# A minibinder against CasB: review of the interface

The binder covered a mixed surface of helices and loops on the CRISPR-associated protein CasB from Peptostreptococcus. A helix near the target's N-terminus presented phenylalanines among small polar side chains. Beside it, a loop offered further hydrophobic surface, flanked by lysine and arginine.

Target sequence: MEKTSVFSVTSKMVFKLNALTETPVGKSTLAKFRNSIGKNLEKSTELWPILFENLPEEFLGNGKYITKEENAILLTLQLYALYMQGNSDVTMSVDEDIKFRNIGYSLKVLRASESPSVDRRFNATITSTTVDELVNHLRHMIKILKAKYPKTYIDFPKLAEDIYWFSRGYEDRIRLSWSREYFRR

Starting binder, 64 residues: HKTPREKLREVRDLAARKLPDGPARNFANANLNKIEGGIDDGADESHILYGLEIVREYIEEKAQ

Modelled complex:
Amino acid sequence: MEKTSVFSVTSKMVFKLNALTETPVGKSTLAKFRNSIGKNLEKSTELWPILFENLPEEFLGNGKYITKEENAILLTLQLYALYMQGNSDVTMSVDEDIKFRNIGYSLKVLRASESPSVDRRFNATITSTTVDELVNHLRHMIKILKAKYPKTYIDFPKLAEDIYWFSRGYEDRIRLSWSREYFRR
Amino acid sequence: HKTPREKLREVRDLAARKLPDGPARNFANANLNKIEGGIDDGADESHILYGLEIVREYIEEKAQ
């Protein structure tokens, strides 16, 4: 019997969106997530049916309270929508060794250019002190990844899980785990 | 009591039986290949099992 978690909910939502790739509904849904970047959930009314139909009741906030689960999932789906725009064939790639590893592993391919600026951007990301700061830096790095190595696999359910635990006060554990993969030879 | 690899095999067999050659079968198989890579890489068993259940539900839905 599986347990409800940020990972499992994100897995189901990402799977559904991957299955809708290239459909009008899928494209519209991804656009709604992209358009919500920089807005709070209160102002993102077009996302409410999508999020609240797919989130389990124990993840839902009340009043103006947004749970750490809601926030982690929303932020991750915004990143997913950015990565997938004009890049839908990445869901069907079978040519690469696919690994369920953290975002540091995915971003490691950027180091192939031997550019110290990539390492500086990664260091800025992991030294973030708030979730909003963390995700802003991740957004910049994911845009670079998409531009240079668009077929790179990103484990978005794992990313949502990591953002969630970062928000729960486990920042140093997340920083260490991402750095281990990013700097691994 | 069934291992994740045994469940993976069952879901692969299900896809082959229930889905004709085409986009739905290709999508299911692509996701099963990713899950197999996770098993080989030592991914969390609960993450693997949940992924397999998602694919199984997809196959049943598309088999209409």

Every structure and binding effect described here was computed, and none was measured.

The binder's second helix ran from target F15 and M92 to the loop carrying target K99, F100 and R101. Its third helix lay along the target's N-terminal helix. Each candidate made one or more swaps in the parent sequence, meaning the best design at that point, and was compared with it. All swaps were in the binder.

## Along the target's N-terminal helix and around V94

The first candidate was G37A/H47F/E57N. Binder G37 had grazed target I98, H47 had rested on target F7 and hydrogen-bonded to E161, and E57 had formed a salt bridge with target K12. With these swaps in place, predicted binding fell sharply. No reliable pose emerged. Losing the polar partners of target E161 and K12 may have mattered, but no swap could be blamed individually.

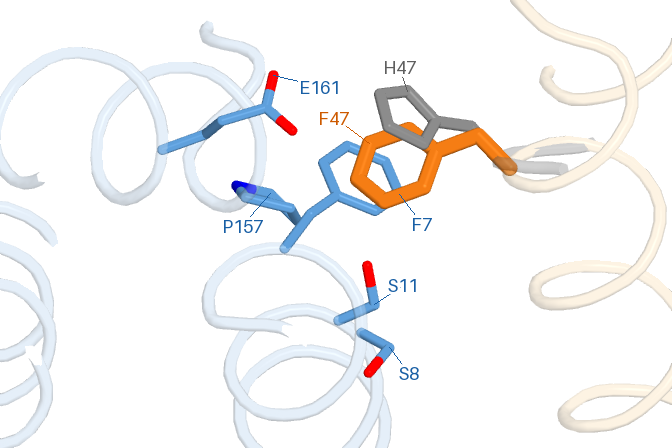
H47F laid onto the parent's pose near target F7, S8, S11, P157 and E161, with the old side chain gray, the new one orange and target residues blue. Throughout, dashed lines are the polar contacts of just the one model drawn; some don't hold up in repeat predictions, and the text doesn't count them.

F27I replaced a ring on the second helix that had nestled among target F15, N18, A19 and M92. After this swap, the binder was predicted to bind far more loosely. It could not be placed with confidence, suggesting that a shorter, branched side chain was a poor substitute for the broad ring, despite being hydrophobic.

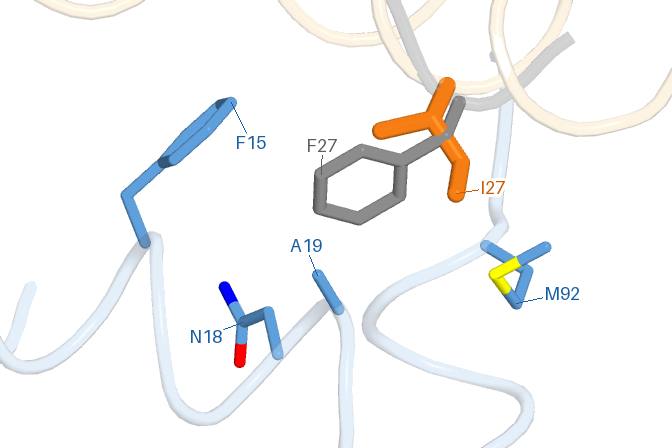
F27I beside target F15, N18, A19 and M92.

N33Q lengthened an amide side chain that had only brushed target V94. The computed call was that binding stayed flat. The glutamine lay against target V94 and hydrogen-bonded to its backbone, but such a bond may only repay the cost of displacing water. The swap was not kept.

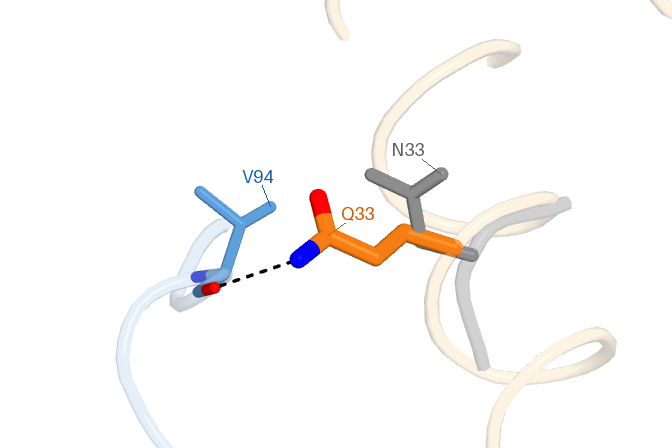
N33Q beside target V94.

F27N/E53T/V55I changed the ring facing target F15, N18, A19 and M92, a glutamate with no lasting target contact, and a valine at the edge of target F15. The prediction flagged a possible large loss of affinity. There was no dependable pose to inspect. Given F27I, removal of the ring was a plausible cause, though this candidate did not isolate it.

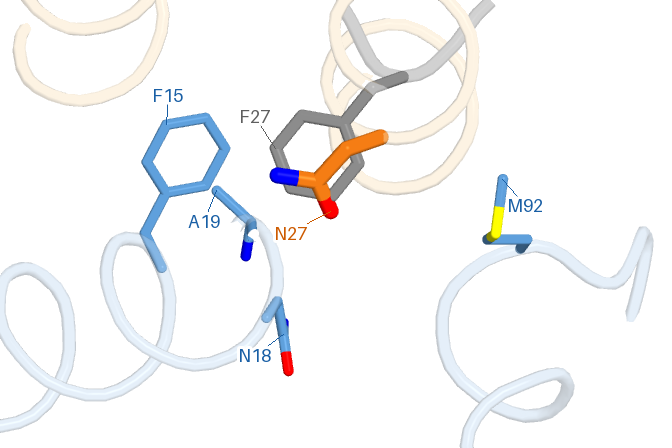
F27N beside target F15, N18, A19 and M92.

Y50V shrank a third-helix residue that had lain against target S8 and S11. With Y50V in place, predicted binding rose sharply, and this candidate became the parent sequence. The valine contacted target F7 and S8. A compact hydrophobic group probably fitted between the helices more comfortably than the bulky tyrosine had.

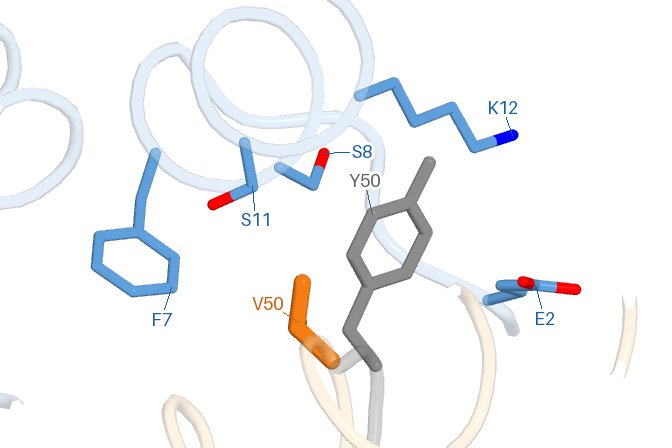
Y50V among target E2, F7, S8, S11 and K12.

## The target's F100 loop and its neighbours

K34L removed the charge from a second-helix residue that, in this parent, had leaned on target I98, K99 and Y153. After K34L, the binder was expected to bind about as before, and the lysine stayed. Leucine retained only the contact with target Y153, so the lysine's wider reach apparently brought little net benefit.

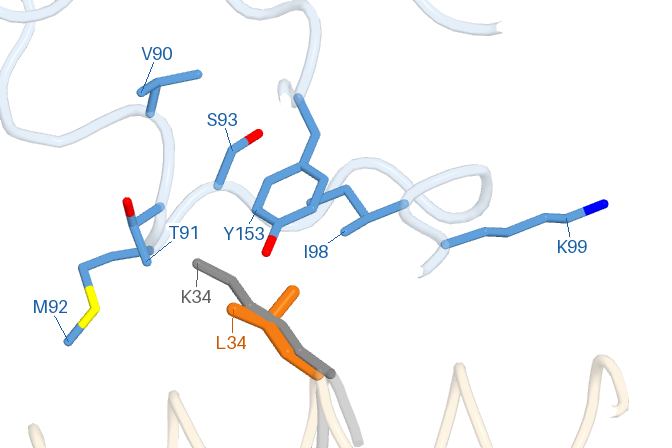
K34L among target V90, T91, M92, S93, I98, K99 and Y153.

I35M exchanged a branched side chain resting on target F100 for a longer, flexible one. Here the computed call was that binding went up, and M35 entered the parent sequence. Methionine touched the same target residue, so the contacts alone did not explain the gain.

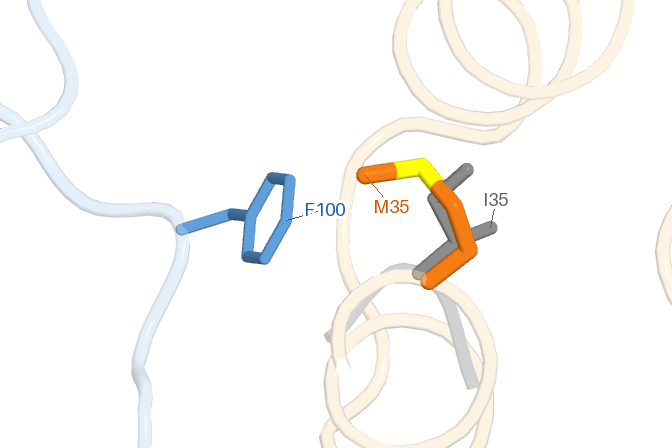
I35M beside target F100.

F27M/M35I/I54E altered the ring at target F15, N18, A19 and M92, reversed the swap at target F100, and replaced an isoleucine lying across target S11, K12 and F15. The combination was flagged for a possible steep drop in predicted affinity. Binder M27 lost target F15, while I35 still met target F100. Binder E54 kept the isoleucine's neighbours and added hydrogen bonds to target S11 and the K12 backbone. Ring loss, partial burial of a charge and the reversal could each have contributed.

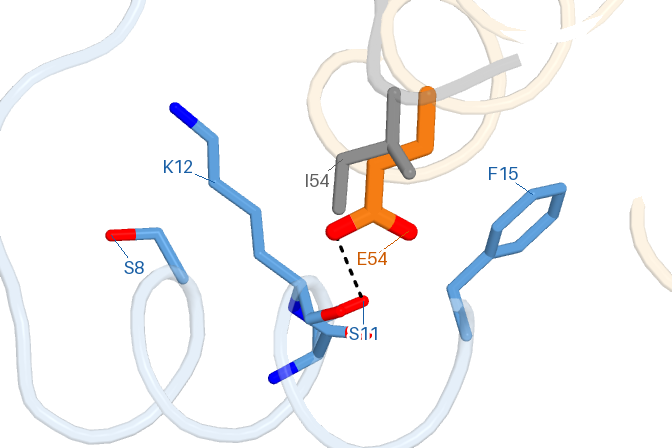
I54E beside target S8, S11, K12 and F15.

G38P put proline into the second helix, where glycine had just reached target F100. With G38P in place, modelled binding fell a long way. Proline pressed against that ring, but the pose shifted. Binder F27 lost target M92, K34 lost target I98, and D41 stopped resting on target K99 and approached the like-charged target D97. Fresh contacts from binder M35 and H47 did not compensate. Proline lacks a backbone amide hydrogen and probably distorted the helix.

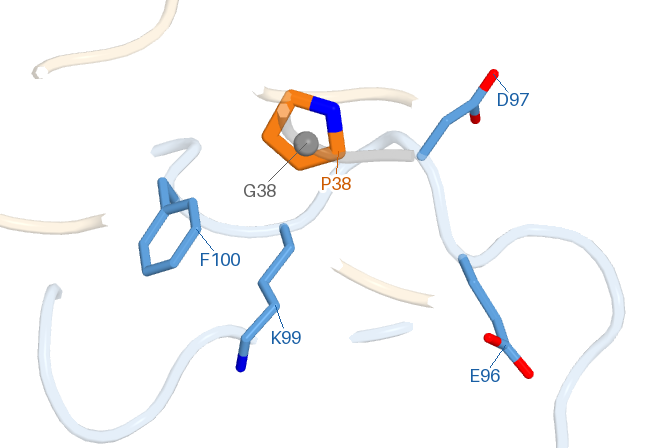
G38P near target E96, D97, K99 and F100.

M35S/G37A/G51R changed the methionine on target F100, a glycine skimming target I98, and a third-helix glycine without a stable target contact. After these swaps, the binder was predicted to bind more tightly, and all three were carried forward. Binder R51 stretched along target F7 and F100 and formed a salt bridge with D155, whereas binder S35 and A37 made only glancing contact. Arginine seemed the likeliest contributor, since its long stem suits aromatic neighbours and its tip suits an acid, but it was not introduced alone.

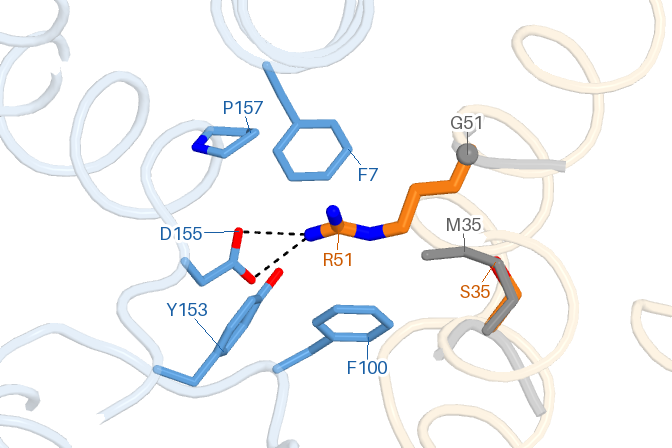
G51R and M35S near target F7, F100, Y153, D155 and P157.

## The target's F15 patch and charged rim

F27M/K34I/D41V changed three second-helix residues. Binder F27 had occupied its patch around target F15 and M92, K34 had touched target I98 and hydrogen-bonded to the T91 backbone, and D41 had formed salt bridges with target K99 and R101. The call was that predicted binding went far down. The hydrogen bond and salt bridges disappeared, and binder M27 missed target M92. Elsewhere, binder R51 lost target F7 and binder V55 lost target F15. The cost could not be divided among the swaps.

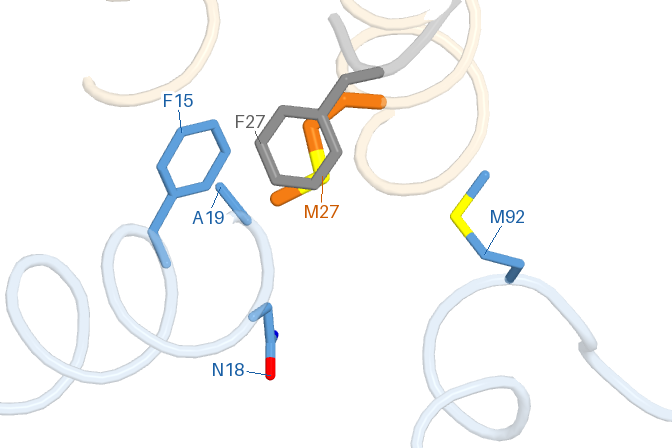
F27M beside target F15, N18, A19 and M92.

D41Q/H47N/V55Y replaced the aspartate paired with target K99 and R101, the histidine at target F7 and E161, and a valine now resting on target F15. The prediction raised a flag for a possible large affinity loss. Binder Q41 traded the salt bridges for hydrogen bonds to the backbone of target E96 and I98. Binder N47 kept target F7 but lost E161, and binder Y55 still met target F15. The lost polar pairings may have been responsible, although the tyrosine's bulk could not be excluded.

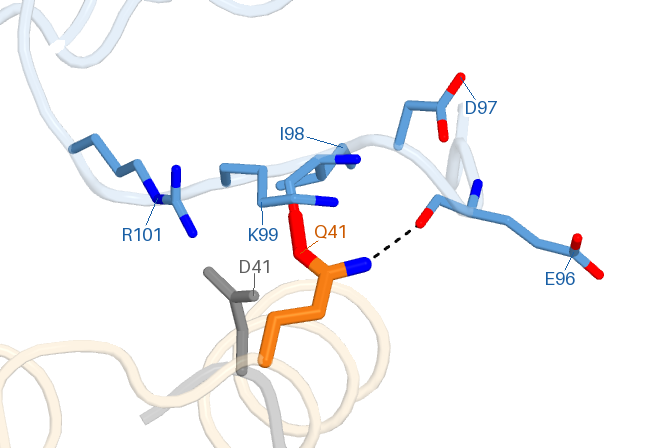
D41Q near target E96, D97, I98, K99 and R101.

F27D put a short acid in place of the ring among target F15, N18, A19 and M92. With F27D in place, predicted binding fell. The aspartate held no consistent contact, and binder V55 also lost target F15. A carboxylate probably preferred water to this largely nonpolar patch. The drop was smaller than for F27I, but the parents differed, so the two substitutes could not be ranked directly.

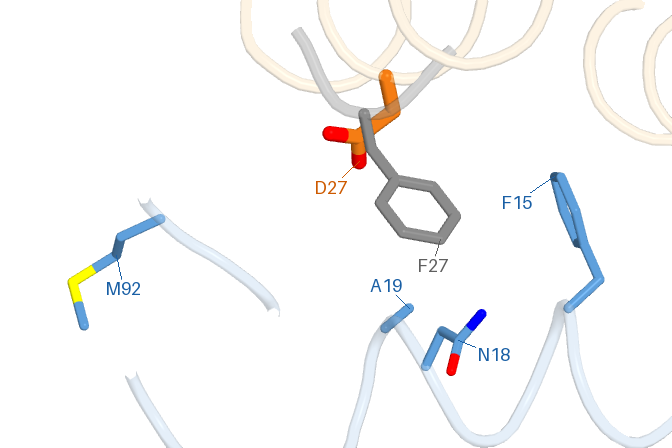
F27D beside target F15, N18, A19 and M92.

## Across the target's aromatic residues

R51K kept the positive charge of the arginine that had spanned target F7, F100 and D155. After R51K, the binder was expected to bind more loosely. Lysine preserved those contacts and added a hydrogen bond to target Y153. Meanwhile, binder I48 lost target F100 and binder A30 gained target M92. Arginine's flat guanidinium group may have fitted this aromatic site better, implying that shape mattered as well as charge.

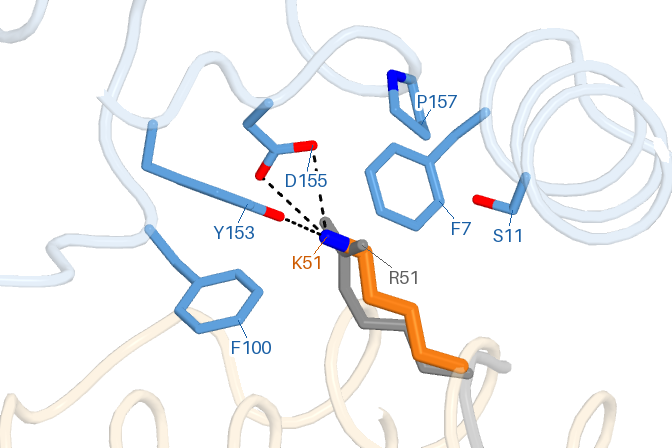
R51K among target F7, S11, F100, Y153, D155 and P157.

D21E/K34M/S35I changed a loop residue with no regular target partner, the lysine at target T91 and I98, and the serine grazing target F100. The computed call on binding was flat, and the parent sequence stood. Binder M34 gave up the backbone hydrogen bond and lay against target I98, F100 and Y153, perhaps an even trade. Binder E21 remained disengaged, and I35 scarcely reached target F100.

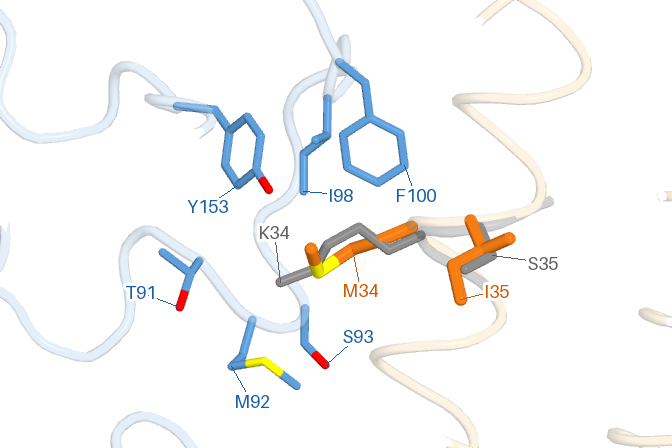
K34M and S35I near target T91, M92, S93, I98, F100 and Y153.

Y58R replaced a third-helix ring that had rested on target F15. With Y58R in place, modelled binding fell. Arginine still touched target F15, so the contacts gave no clear explanation. An aromatic ring may have covered that surface better than a flexible, charged chain.

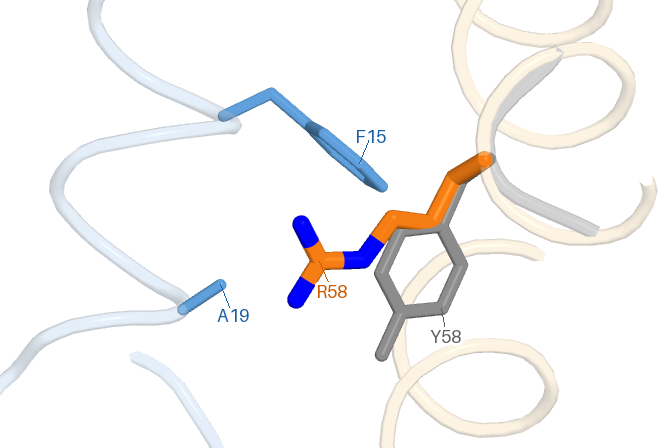
Y58R beside target F15 and A19.

## The interface as a whole

The best design was the M35S/G37A/G51R candidate, which differed from the start by I35S/G37A/Y50V/G51R. Its predicted binding was far better than the start's, and its interface was modelled with confidence.

Final binder: HKTPREKLREVRDLAARKLPDGPARNFANANLNKSEAGIDDGADESHILVRLEIVREYIEEKAQ

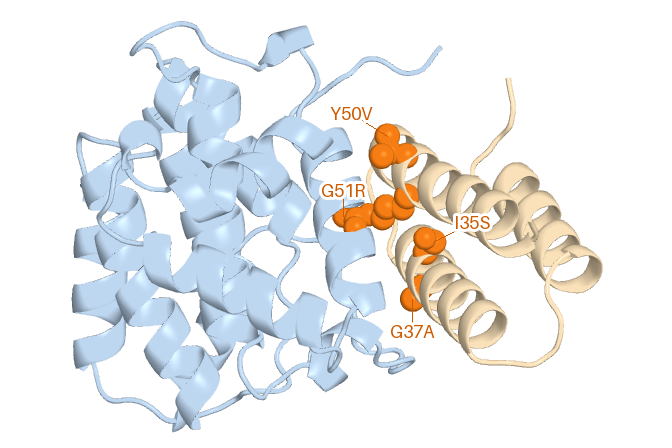
The whole final complex, with the target pale blue, the binder pale orange and side chains that differ from the start shown as orange spheres.

The predictions favored hydrophobic cover for the target's phenylalanines. Around target F15, that meant phenylalanine at binder position 27 and tyrosine at 58, both supported by single swaps, with binder N31, I54 and V55 alongside. Near target F7, a compact valine at binder position 50 was much preferred to tyrosine. Arginine at binder position 51 linked target F7, F100 and D155 and outperformed lysine, while binder A43 and I48 also covered target F100.

At the rim, the favored designs retained binder D41 opposite target K99 and R101, and binder H47 opposite target E161, although these positions were only changed in combinations. Binder positions 33 and 34 tolerated alternatives, and position 35 showed no preference that held across parents. The predictions argued against removing the ring at binder position 27, placing proline at 38 or arginine at 58, and, less certainly, putting an acid at 54. Extra hydrogen bonds alone were no sign of stronger predicted binding, which appeared to depend more on how well the side chains fitted around the target's rings.